Changing a nanobody against cytochrome c

The target is cytochrome c from Hyphomicrobiales.

Target sequence: MKRTVFVASLLALGVTAAIAQSDVVEQRQDLMKQMGAQTRPIGGMLRGQEPFDLAKVQAGLKVFADNSQKAATLFPENTKGVGDTEALPSIWENKPKFDTAMSKFNQDAKTALASIKDEASFKAEMPKVMQNCGACHNDFRKKS

Starting nanobody, numbered sequentially along the chain: EVQLVESGGGLVQAGGSLRLSCVASGIDYTLFWMAWYRQPPGNERDWVATILLDLANYADSVKGRFTVSRDNAKNTLYLQMNSLEPEDTATYYCWDFWDEIWGQGTLVTVSS

Modelled complex:
Amino acid sequence: MKRTVFVASLLALGVTAAIAQSDVVEQRQDLMKQMGAQTRPIGGMLRGQEPFDLAKVQAGLKVFADNSQKAATLFPENTKGVGDTEALPSIWENKPKFDTAMSKFNQDAKTALASIKDEASFKAEMPKVMQNCGACHNDFRKKS
Amino acid sequence: EVQLVESGGGLVQAGGSLRLSCVASGIDYTLFWMAWYRQPPGNERDWVATILLDLANYADSVKGRFTVSRDNAKNTLYLQMNSLEPEDTATYYCWDFWDEIWGQGTLVTVSS
Repeated sequence: MKRTVFVASLLALGVTAAIAQSDVVEQRQDLMKQMGAQTRPIGGMLRGQEPFDLAKVQAGLKVFADNSQKAATLFPENTKGVGDTEALPSIWENKPKFDTAMSKFNQDAKTALASIKDEASFKAEMPKVMQNCGACHNDFRKKS
Repeated sequence: EVQLVESGGGLVQAGGSLRLSCVASGIDYTLFWMAWYRQPPGNERDWVATILLDLANYADSVKGRFTVSRDNAKNTLYLQMNSLEPEDTATYYCWDFWDEIWGQGTLVTVSS
């Protein structure tokens, strides 16, 4: 009983550690994909191709706030270069700058979620949130 | 097909001014999220300015000297460059964030 449990626990820890590294990379990619999916309807509203929809804006901002907060913890050093990723080494080479950019994005998303109530406030405030996407990608994502 | 065409580059003395234009051609669309980049000779492209709707941001090296603007009726993005320095010598490109396309570039040479 005790030896069998101890051996199973050691194997489970080893498998869990390997799954945790792969899971971290998949998790951050999924979080980024979810945020990217929100940019299309928001951009469509900003450029006048879609009618303003406050519920969609609020849902997108919640995704930005929640996912930026979670993703900020999913770039540990041992995931640098792991998997097929667009993430540049500069994330880990200048981690304080990357962490500051993620925190700013999270804060701007939360501020916009509280302040956007109608189309006028959307057009005034959403650009501040959206500019974070371009700024972060310029420094930390492969550009084609 | 949508294309971005820059113009207005040339040779100018230090302290001078130029205005660059970037004209979008093809099917009409709103220029809402655009940027200017520049590539000094032998170097990487550097970010210069971004405009998203009416929100403009600038690189520290050009802040106060350069102004980005657009005229949506003409589908044209502008970069007004004042107080030019030799370090501003570069090929200047416009970029459309939404469609992810580059212009062809226009060369600015600032002589001392």

All structures here are computed, and every shift in binding is a prediction that no experiment has checked.

The first trial changes the binder's CDR1 with Phe32Tyr, and the design ranks lower. Phe32 rests against the target's Leu46 and Arg47, while the tyrosine version cannot be placed with confidence. The added hydroxyl may be unwelcome beside a leucine, but that is only an inference. The starting design remains the parent.

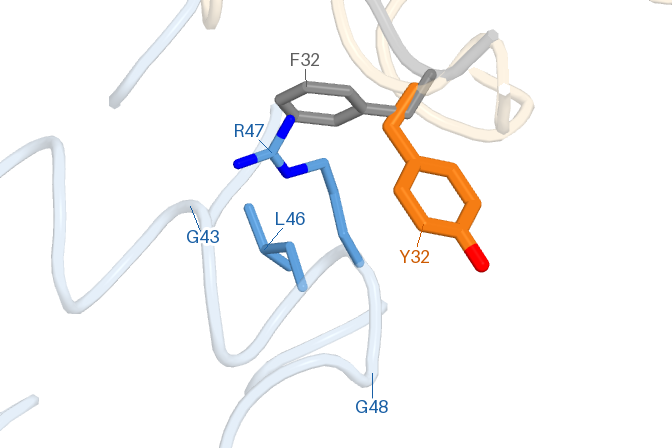
Phe32Tyr beside target Leu46 and Arg47, with the old side chain in gray, the new one in orange and target residues in blue. These views use one predicted model apiece and draw its polar contacts as dashes; a bond that most other predictions lack is treated as absent in the text.

Next comes Leu52Val in CDR2, and predicted binding is improved. Valine touches the same target residues as leucine: Pro127, Met130 and Gln131. Nearby, the binder's Thr50 gains a backbone hydrogen bond to Gln131, and its Asn57 trades a hydrogen bond with that glutamine for packing. The shorter side chain may let the loop settle more comfortably against the helix. Val52 joins the parent.

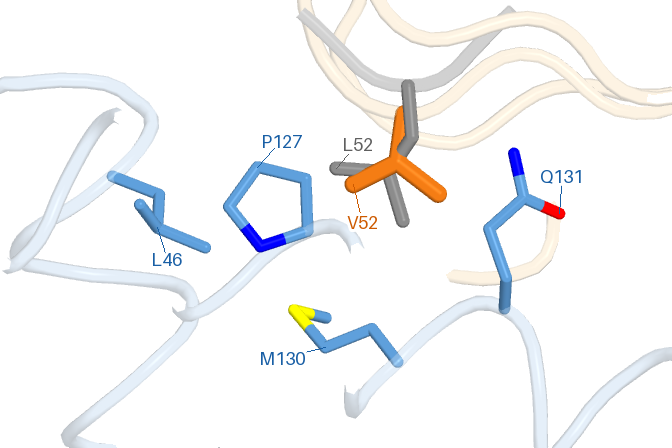
Leu52Val with target Pro127, Met130 and Gln131.

With Tyr29Glu + Phe97Ile, in CDR1 and CDR3, the modelled interaction gets weaker. Tyr29 lies against the target's Arg47 and Gln49, whereas glutamate makes only a salt bridge with Arg47. Phe97 covers target Gly134, where the lack of a side chain leaves room for a ring, but isoleucine finds no lasting contact. The binder's Tyr37 also leaves target Lys143. Either change could be responsible, and neither is kept.

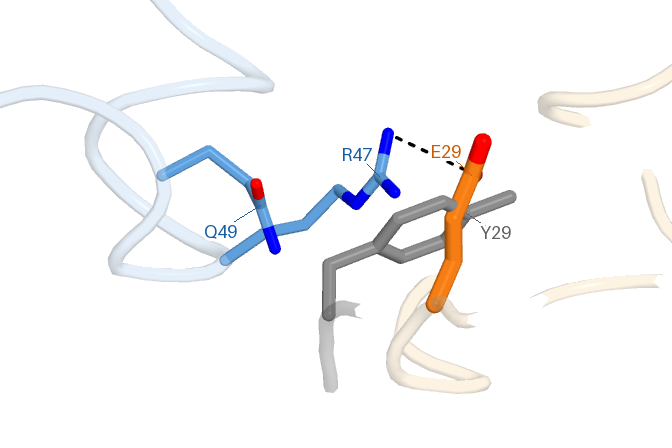
Tyr29Glu with target Arg47 and Gln49.

Trp98Tyr, in CDR3, ranks higher. Tryptophan packs against the target's Thr39, Arg40, Gly43 and Arg47. Tyrosine gives up Thr39, keeps the rest and adds hydrogen bonding with Arg40, including to its backbone. Next door, the binder's Asp99 forms a salt bridge with Arg47. A ring with a polar tip plausibly suits this mix of exposed backbone and long, charged side chains. Tyr98 is carried forward.

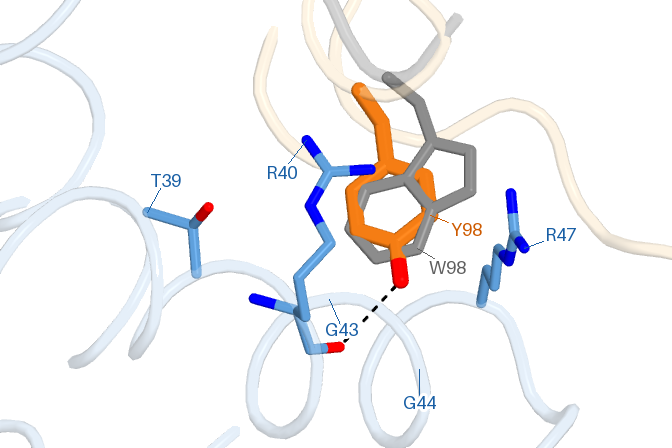
Trp98Tyr with target Thr39, Arg40, Gly43 and Arg47.

The following trial makes Thr50Pro + Asn57Glu in CDR2, and the modelled interaction gets stronger. Locally little moves: both positions still touch the target's Gln131, and position 50 keeps its backbone hydrogen bond. The gains are in the binder's framework, where Arg45 makes a backbone hydrogen bond to target Lys143, Asp46 bonds to Asn138 and Trp47 meets Gly134. Meanwhile binder Thr30 and Asp99 let go of target Arg47, and binder Phe32 leaves Met130. This suggests a small shift of the whole nanobody, though neither change can be credited alone. Both enter the parent.

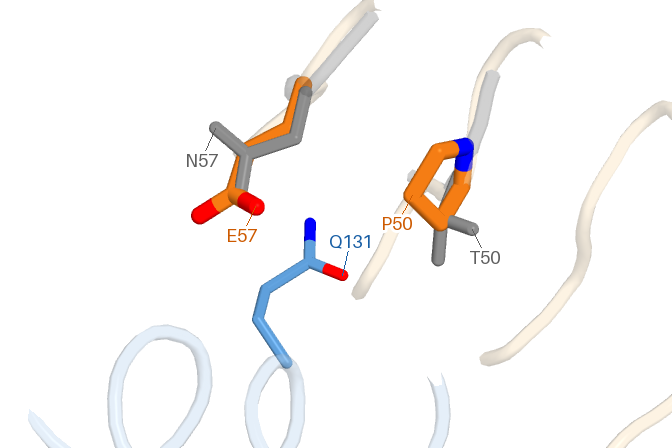
Thr50Pro + Asn57Glu around target Gln131.

Leu53Phe + Leu55Val, also in CDR2, ranks far lower. Phenylalanine keeps the target's Pro127 but exchanges Lys123 for Leu46. Valine holds on to Pro127 and the backbone bond to Gln131, yet no longer reaches Lys128. In the framework, Arg45 loses its bond to target Lys143, and Trp47 comes away from Gly134 and Ala135. The leucines may be the right length to lie along the lysines' hydrocarbon stems, but their roles cannot be separated here. The parent keeps both.

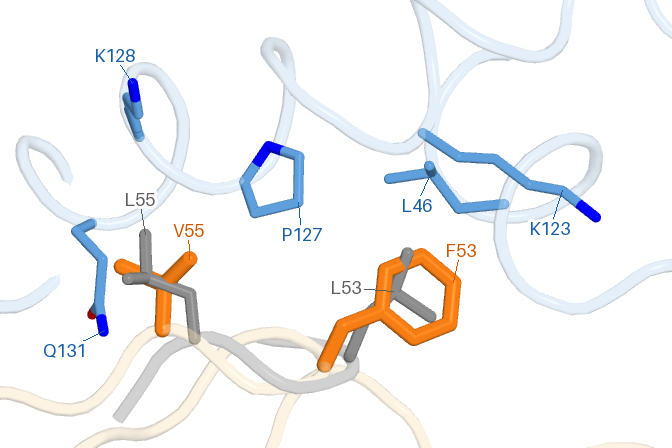
Leu53Phe + Leu55Val with target Leu46, Lys123, Pro127, Lys128 and Gln131.

Under Tyr29His, predicted binding is essentially unchanged. Histidine stays against the target's Arg47 and drops Gln49, so the glutamine contact looks dispensable. A flat ring beside the arginine may be enough. With nothing gained, Tyr29 stays.

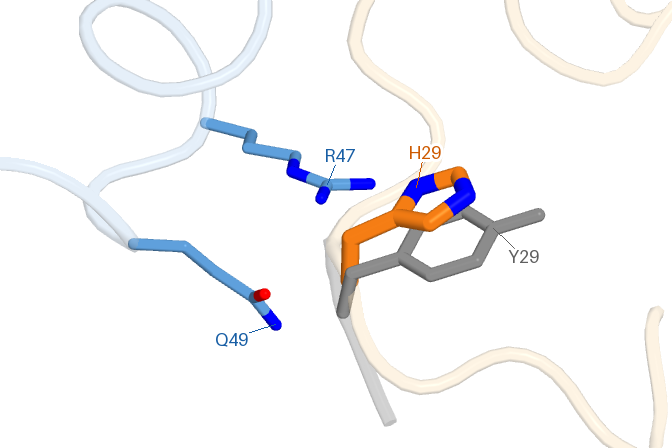
Tyr29His with target Arg47 and Gln49.

Trp33Tyr, in CDR1, reduces predicted binding. Tryptophan spans the target's Thr39, Met130 and Cys133. Tyrosine packs only on Met130, although it adds hydrogen bonds to the backbone of Met130 and Gly134. Elsewhere, binder Phe32 reaches Met130, Phe97 reaches Cys133 and Asp99 pairs with Arg47 again, while Arg45 loses its bond to target Lys143. The new contacts apparently cannot replace a broad ring on this largely nonpolar patch, and Trp33 is retained.

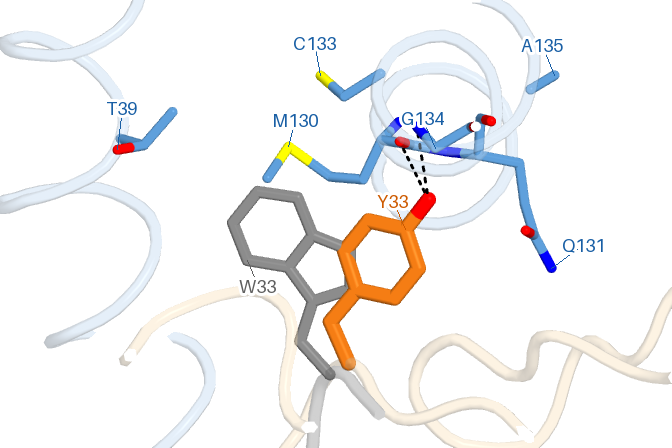
Trp33Tyr with target Thr39, Met130, Cys133 and Gly134.

For Tyr29Ile, the modelled interaction gets much weaker. Like histidine, isoleucine touches the target's Arg47 and misses Gln49, so losing the glutamine cannot be the whole explanation. The binder's Asp99 regains its salt bridge, and its Arg45 loses the bond to target Lys143. Shape is a likely factor, since a branched aliphatic side chain offers no flat face to an arginine. The parent is left as it is.

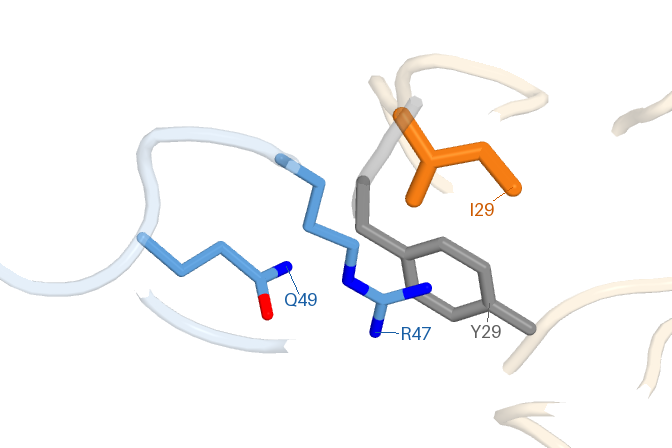
Tyr29Ile with target Arg47 and Gln49.

Tyr98Trp restores the original CDR3 residue, and the design ranks about level with the parent. Tryptophan covers the target's Arg40, Gly43 and Arg47 and keeps a backbone hydrogen bond with Arg40, losing only tyrosine's extra bond to that residue's backbone. Tyrosine's earlier advantage therefore seems to depend on its surroundings, which now include Pro50 and Glu57. Tyr98 remains.

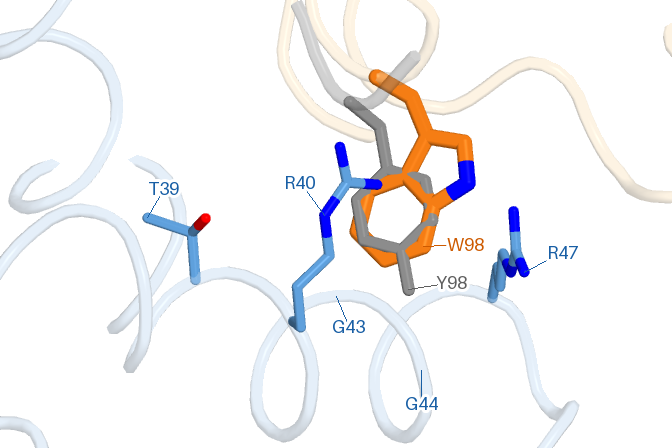
Tyr98Trp with target Arg40, Gly43 and Arg47.

Predicted binding is reduced by Tyr29Met. Methionine also keeps the target's Arg47 without Gln49. Binder Leu53 picks up Leu46 and Asp99 pairs with Arg47, but binder Tyr37 and Arg45 both release target Lys143. Among the single changes at position 29, only the aromatic one holds its ground, which supports the idea that a ring matters more than hydrophobicity. Methionine is dropped.

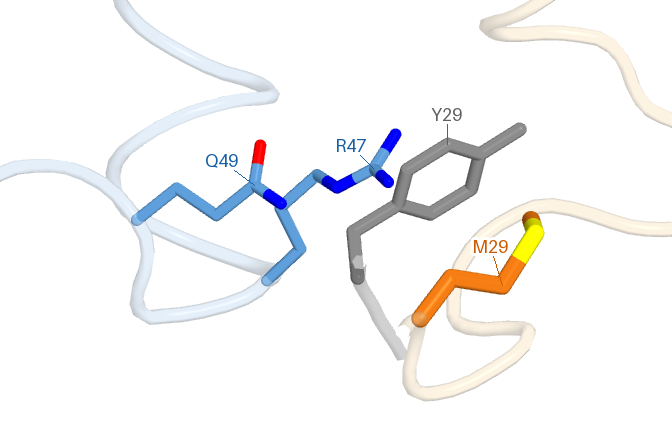
Tyr29Met with target Arg47 and Gln49.

The trial of Phe32His ranks far lower. In the parent, Phe32 sits over the target's Gly43, Leu46 and Arg47. The histidine version yields no reliable structure of the complex, so there are no new contacts to compare. Both histidine and tyrosine add polarity, which hints that this spot prefers a purely hydrocarbon ring. Phe32 stays.

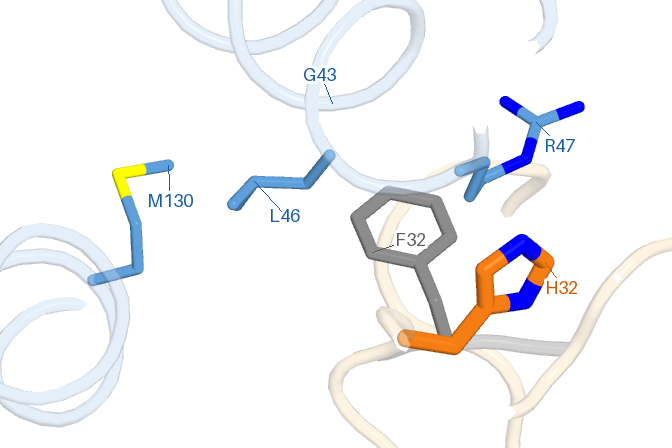
Phe32His with target Gly43, Leu46 and Arg47.

With Glu57Asp, the modelled interaction weakens. Glutamate lies against the target's Gln131, while aspartate, one carbon shorter, only grazes it. The binder's Arg45 and Trp47 lose their hold on target Lys143, Gly134 and Ala135, though the Asp99 salt bridge returns. Since the charge is the same, reach is the likelier cause. The parent keeps Glu57.

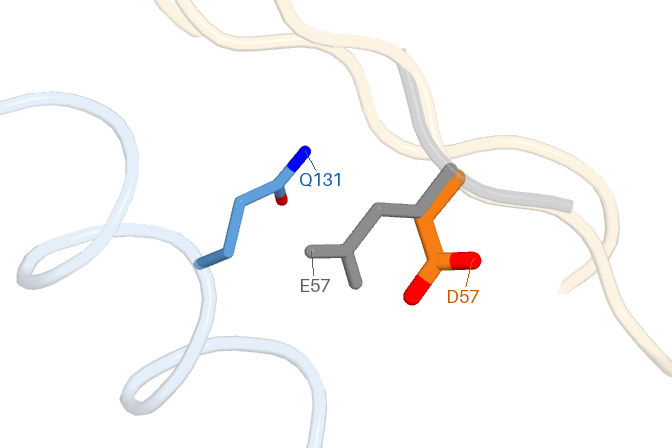
Glu57Asp beside target Gln131.

Val52Leu puts leucine back in CDR2 and ranks lower. It keeps the target's Pro127, Met130 and Gln131 and even adds Leu46. However, the binder's Trp33 comes off Thr39 and Cys133, gaining a hydrogen bond to Gln131 instead, and its Pro50 stops packing on Gln131. The extra bulk seems to unsettle its neighbors, consistent with the earlier preference for valine. Val52 is retained.

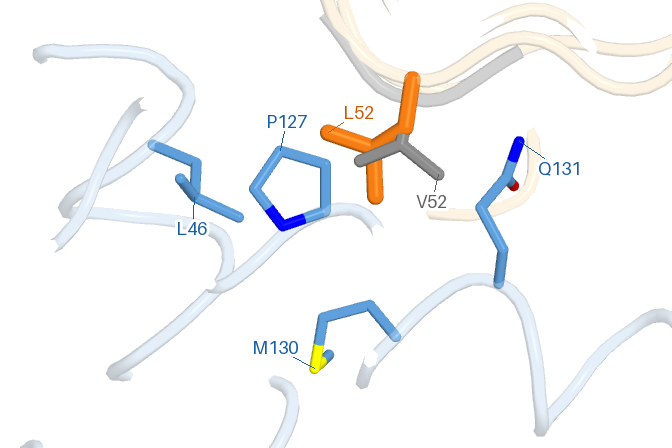
Val52Leu with target Leu46, Pro127, Met130 and Gln131.

Ile51Tyr, again in CDR2, sharply reduces predicted binding. Isoleucine hardly contacts the target, just brushing Gln131, and the tyrosine version has no trustworthy placement. Contacts do not explain the loss, though a large ring might disturb the loop's own structure. Ile51 stays.

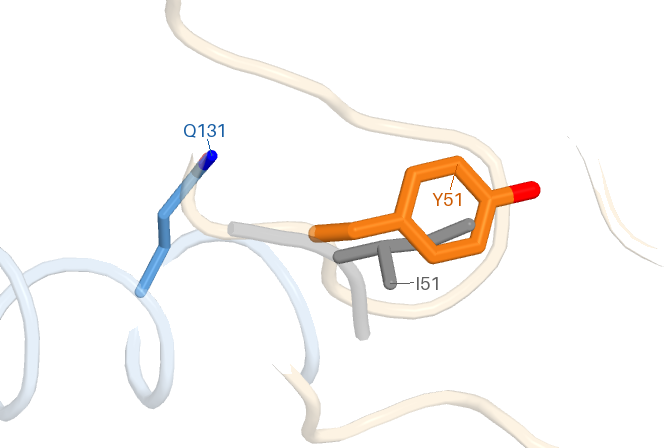
Ile51Tyr near target Gln131.

The best design overall carries Thr50Pro + Leu52Val + Asn57Glu + Trp98Tyr. It ranks far higher than the start, and its interface is predicted with confidence.

Final sequence: EVQLVESGGGLVQAGGSLRLSCVASGIDYTLFWMAWYRQPPGNERDWVAPIVLDLAEYADSVKGRFTVSRDNAKNTLYLQMNSLEPEDTATYYCWDFYDEIWGQGTLVTVSS

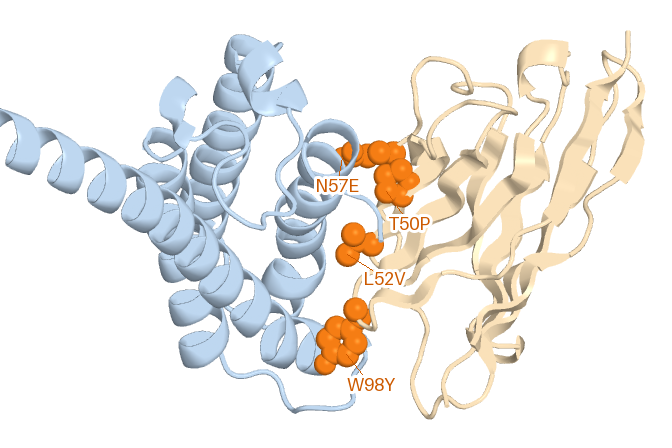
The whole final complex, with the target in pale blue, the binder in pale orange and the changed side chains as orange spheres.

Along the target's helix from Arg40 to Arg47, the predictions favor aromatic binder residues: tyrosine or histidine at 29, phenylalanine at 32, and tyrosine or tryptophan at 98. Around target Met130 and Cys133, they favor the broad Trp33 with a compact Val52 nearby. From target Lys123 to Gln131, the preferred set is Pro50, Leu53, Leu55 and a glutamate long enough to reach from 57. Binder Phe97 and framework residues 45 to 47 complete the modelled interface at target Gly134, Asn138 and Lys143.

The predictions argue against polar rings at binder position 32, aliphatic side chains at 29, extra bulk at 51 or 52, and shortening 33 or 57. They also give little reason to chase a salt bridge to target Arg47, which appears in several lower-ranked designs, often as the framework loses its hold on Lys143.